Side-chain swaps in a nanobody against a phage portal protein

The target is a phage portal protein, or possibly one domain of it: MGYLYDEGVFSAPETALTAAEIEARKVALVQSFMDAAARSLRYDSIANAITYADEPAVPKFQSEGQAFRAWRSLVWARCYEILADVEAGERDVPSDGELIDQLPRLQLPGSGAGN

The starting nanobody, numbered sequentially like the target: QVQLVESGGGLVQAGGSLRLSCAVSGRTFLDLIMGWFRQAPGKEREFVAGIHVFAHITYVADSAKGRFTISRDNAKNSVYLQMDSLKPEDTALYYCAATDDEYLEGVQREGYFDYWGQGTQVTVSS

Computed backbone of the complex, before any changes:
Amino acid sequence: MGYLYDEGVFSAPETALTAAEIEARKVALVQSFMDAAARSLRYDSIANAITYADEPAVPKFQSEGQAFRAWRSLVWARCYEILADVEAGERDVPSDGELIDQLPRLQLPGSGAGN
Amino acid sequence: QVQLVESGGGLVQAGGSLRLSCAVSGRTFLDLIMGWFRQAPGKEREFVAGIHVFAHITYVADSAKGRFTISRDNAKNSVYLQMDSLKPEDTALYYCAATDDEYLEGVQREGYFDYWGQGTQVTVSS
């Protein structure tokens, strides 16, 4: 509940963020989370990794691309559930770490990555 | 600077379980790749498990697959090693390690990590 109005008699310290600014920062965090996963495997981004999903020339790249594509959908679906709960007053805005903890895990086919 | 503090070691009977913890301070936990290594007396330090904290991507050494699980708790800035079905050959000093590298391919090498804890002893009796 850190919303500010920039007009009128009252103002909060300039470090306070609006709801829109908080949401934008969380969206950027989630995007960076998915991109970090892709970059850890030497892809430029998750968007780049996904371009391999329908390309059979190198089966490993295709399998990883398919996994990233499915995972991205699950991540955003979870984010929308969390946002709905926050908007309904059923939970507080999560910290960065709390948000990342609640997101689905990437499941890579046949890789050394495990859980 | 990063400080790593291991805990949870101890004496356990073969077939038992322990959970090791590594608490991180002094740096953003989400920026780290972390690992567990172990060293038995007279042996070289060897990789056990690793994790890309932010992306939650994990690796487990072949000798520990199916028995050990690495995980993290971002609220407590901690990484855990759950060790099940322990064997006497798992007896070792277990070290937590960390680096701010971006790529996972080096995670199995001890030279990949910049920061090390002091270790916690795990002893598995027959």

Nothing here has been measured; every structure and every effect is a prediction.

The outcome of A55V/L104W is a predicted gain in binding. In CDR2, A55 touches only target A37, whereas the branched valine also reaches F33 and A36. In CDR3, tryptophan keeps the backbone hydrogen bond and packing that L104 has with target S40, and adds L41. Binder Y103 loses contact with target R39, but the extra nonpolar contact from one or both swaps plausibly outweighs this. The mutant becomes the baseline.

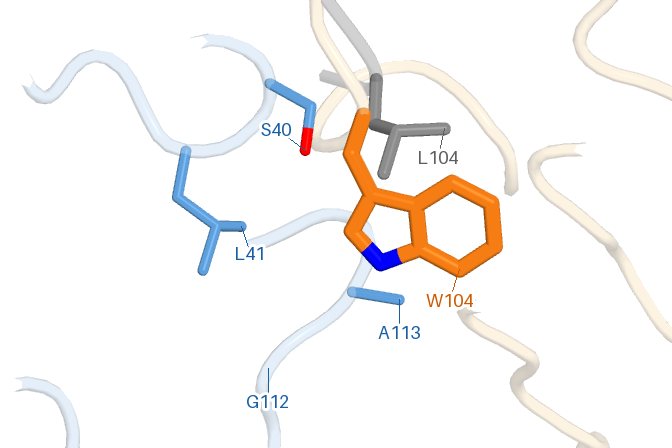
L104W near target S40 and L41, with the old side chain gray, the new one orange and target residues blue. In every panel, a dashed line is a polar contact in that particular model; the text goes by what most predictions agree on, which may be fewer bonds.

The short version for H56D/Y103D: much worse predicted binding. Each aspartate forms a salt bridge, D56 with target R105 and D103 with target R42, where a ring previously packed. Binder I57 also loses target L106 and L108, and W104 loses its backbone hydrogen bond. New charge pairs apparently do not repay the lost fit, and the baseline stays.

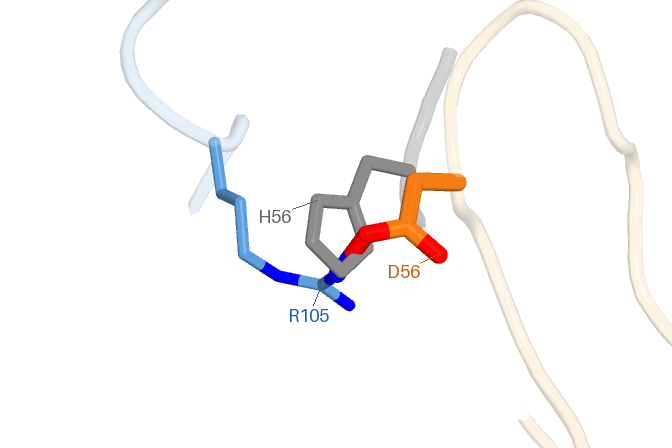
H56D beside target R105.

The E102Q/Y103D mutant, modelled with the target, is seemingly a weaker binder than the baseline. Neutral Q102 gives up the salt bridge to target R39 and only grazes S40. D103 again pairs with target R42, but binder E105 loses its own bridge to that arginine, perhaps through competition. Framework N74 also stops packing against target D101.

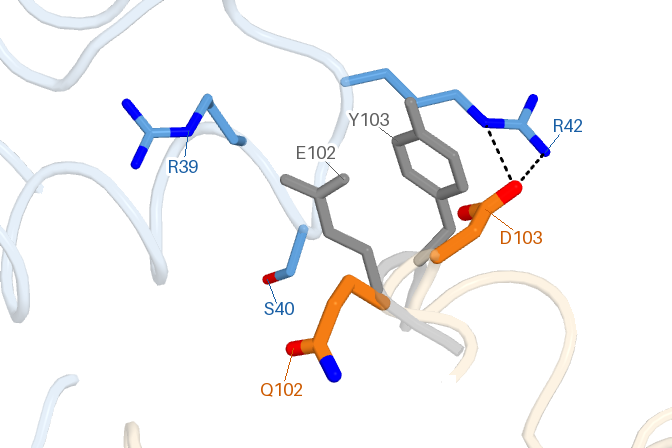
E102Q and Y103D with target R39, S40 and R42.

For E102H/Y103F, the outcome is a predicted loss of binding. Phenylalanine lies against target R42 as tyrosine does, while H102 loses the salt bridge to target R39 and scarcely reaches S40. The missing charge is the likelier cause, though the two swaps are not separated.

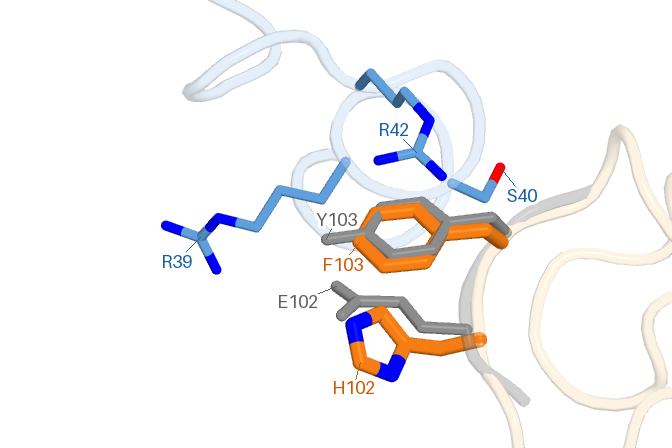
E102H and Y103F with target R39, S40 and R42.

In short, H56G/W104L is predicted to bind worse. Glycine gives up the packing and backbone hydrogen bond between H56 and target R105. That arginine also loses a hydrogen bond to binder T58 and now lies near the like charge of binder R72. L104 keeps target S40 but loses L41, so both loops shed contacts.

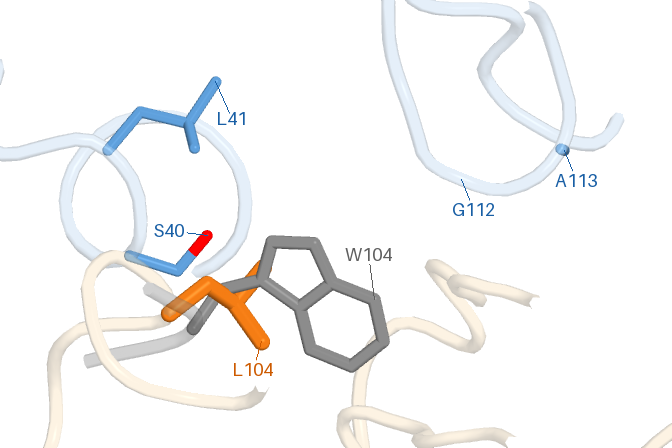
W104L near target S40 and L41.

Modelled in the complex, H56G/E105D appears to be a weaker binder. The shorter D105 keeps the salt bridge to target R42, without glutamate's packing. G56 brings the same changes around target R105 as before, which suggests that histidine helps hold this arginine near binder T58 and away from binder R72.

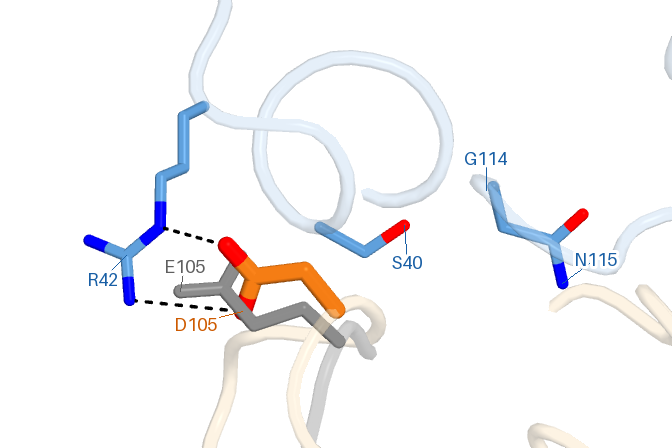
E105D with target S40 and R42.

The outcome of Y103G/E105W is a large predicted loss of binding. In the baseline, Y103 packs against target R42, and E105 both packs and pairs with it. The mutant cannot be placed reliably on the target, so its contacts are unknown. Removing the ring and the charge together may leave R42 without a partner.

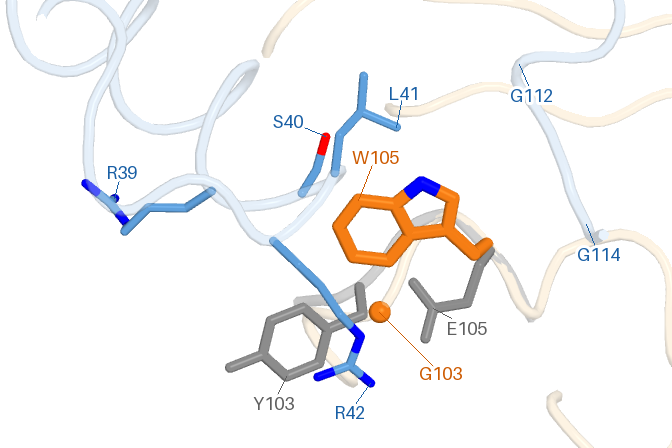
Y103G and E105W laid onto the baseline pose, near target R39, S40, L41 and R42.

The short version for E105Y/Q108V: worse binding is expected. Tyrosine loses the salt bridge and packing with target R42, and merely brushes S40, L41 and K60. Binder Q108 only skims target A113, and valine makes no lasting contact. With so little to lose at 108, the missing acid at 105 is the more plausible explanation.

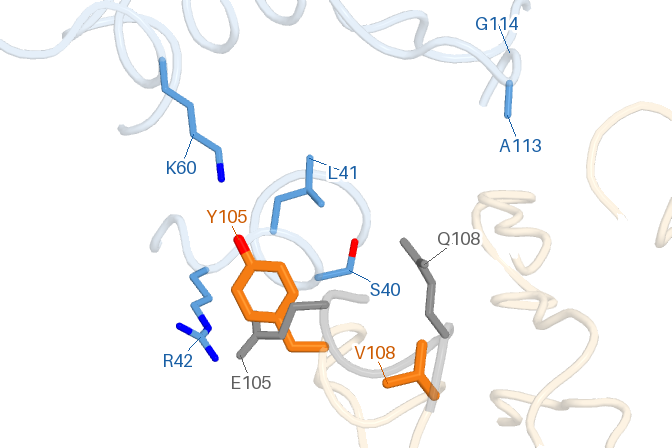
E105Y and Q108V near target R42, K60 and A113.

The F54L/E102W mutant, as modelled, is seemingly a far weaker binder. Baseline F54 rests on a largely nonpolar helical patch of target L29, S32, F33, A36 and I100. Leucine offers less surface, and tryptophan cannot replace E102's salt bridge to target R39. No dependable binding position emerges, and either swap could be responsible.

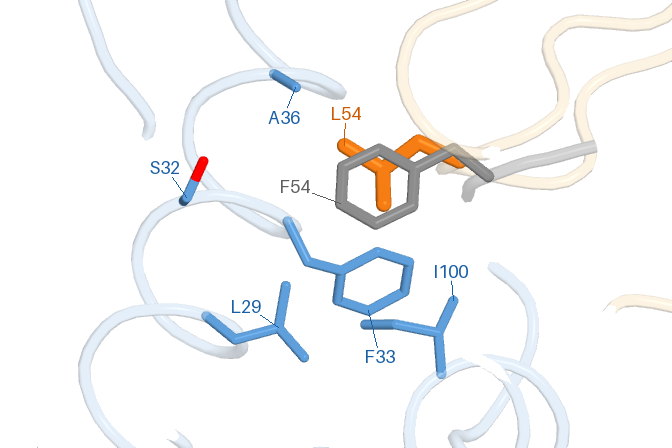
F54L against target L29, S32, F33, A36 and I100.

For H56E/E102Q, the outcome is a steep predicted drop in binding. E56 packs against target R105, but forms no salt bridge and loses the backbone hydrogen bond. Q102 again forfeits the bridge to target R39. An acid placed beside an arginine does not necessarily pair with it.

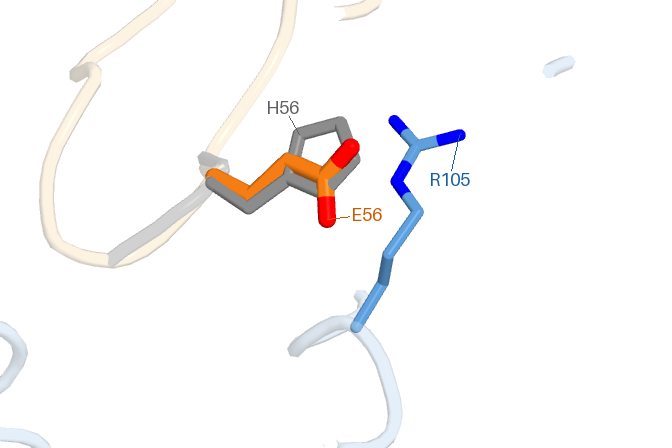
H56E beside target R105.

In short, I57L/E105D is predicted to bind better. Leucine keeps isoleucine's contacts with target L106 and L108 but loses A37, while D105 retains the salt bridge to target R42 with less packing. The contacts do not explain the gain. It does suggest that glycine was the main liability in H56G/E105D. This mutant becomes the baseline, with V55 and W104 carried forward.

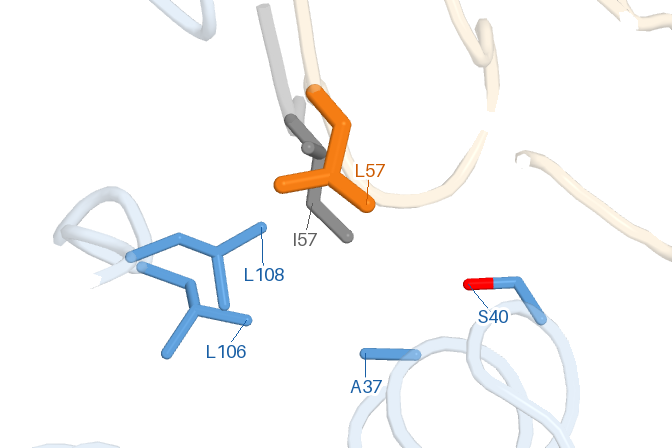
I57L among target A37, S40, L106 and L108.

Modelled with the target, F54K/D105S seems a much weaker binder than the new baseline. Of the patch that F54 covers, lysine touches only target F33, and its charge is poorly suited to such nonpolar surroundings. Serine loses the salt bridge to target R42 and hardly reaches it.

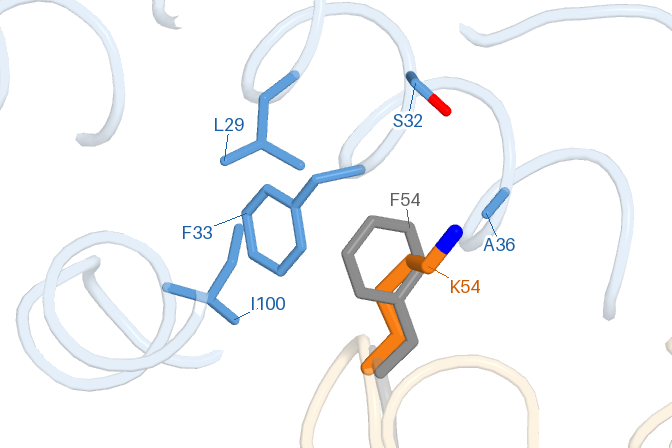
F54K against target L29, S32, F33, A36 and I100.

The outcome of V55A/T58K is a large predicted loss of binding. Alanine loses valine's hold on target F33, A36 and A37. Lysine loses threonine's hydrogen bonds to target R105 and the G114 backbone. The nanobody shifts, and F54 leaves target L29, S32 and A36. New contacts, from binder L30 to target D96 and I100 and from binder H52 to target S40, apparently fail to compensate.

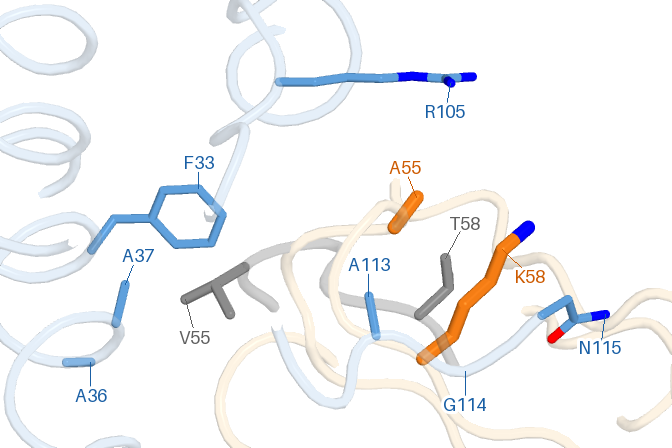
V55A and T58K with target F33, A36, A37, R105 and G114.

The short version for V55A/Y103T: much worse computed binding. A55 again has no stable contact, and the small T103 only grazes target R42, where tyrosine packed. A similar shift pulls F54 from the same three target residues. The shared swap suggests that valine steadies CDR2 in this baseline, although the starting design seats F54 with alanine beside it.

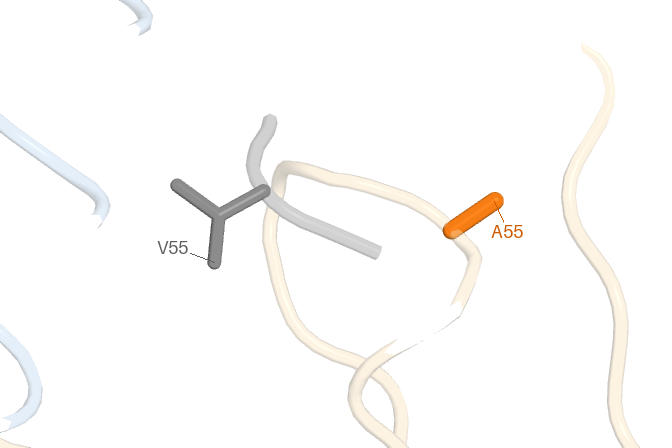
V55A, with the baseline binder laid onto the mutant's pose and no target residue close enough to draw.

The T58V/Y103W mutant appears, in the modelled complex, to bind more weakly. Tryptophan still packs against target R42. Valine is about threonine's size but lacks its hydroxyl, and the hydrogen bonds to target R105 and G114 disappear. That loss is the likelier cause, though a cost from the larger ring cannot be excluded.

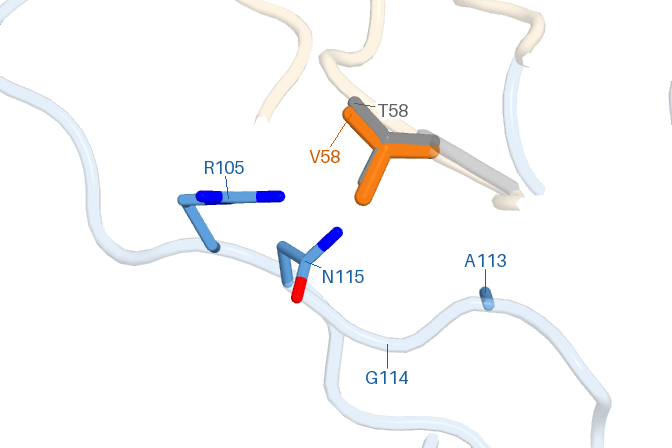
T58V near target R105, A113, G114 and N115.

The best design overall is A55V/I57L/L104W/E105D, predicted to bind far better than the starting nanobody, with moderate confidence in its modelled interface.

Its sequence is: QVQLVESGGGLVQAGGSLRLSCAVSGRTFLDLIMGWFRQAPGKEREFVAGIHVFVHLTYVADSAKGRFTISRDNAKNSVYLQMDSLKPEDTALYYCAATDDEYWDGVQREGYFDYWGQGTQVTVSS

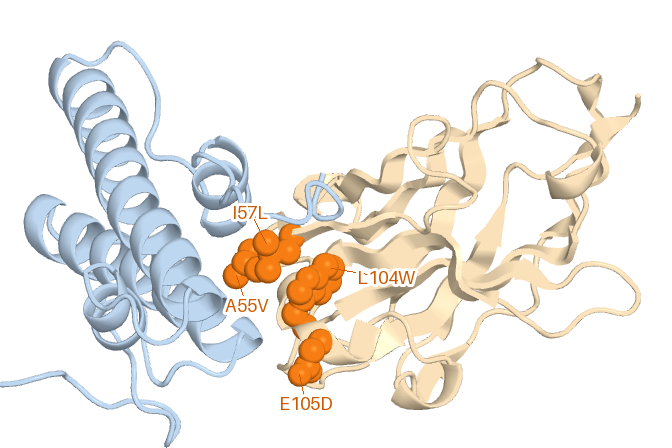
The final complex, with the target pale blue, the binder pale orange and the side chains that differ from the start as orange spheres.

Because the swaps come in pairs, preferences at single positions are inferences. In CDR2, the predictions favor nonpolar side chains on the target's nonpolar surfaces: phenylalanine at 54 on the patch around F33, valine at 55 against F33, A36 and A37, and leucine at 57 against L106 and L108. They also favor keeping H56 and T58 as partners for target R105. Binder Y59 against target A113, and framework R72 and N74 against target D101, contribute contacts but are untested.

In CDR3, the predictions favor glutamate at 102 for target R39, tyrosine at 103 and an acid at 105 for target R42, and tryptophan at 104 against target S40 and L41. They argue against shrinking 54, 55, 56 or 103, putting charge at 54, and removing the hydroxyl at 58 or the acids at 102 and 105. Extra acids at 56 or 103 are also disfavored, even though both positions face target arginines.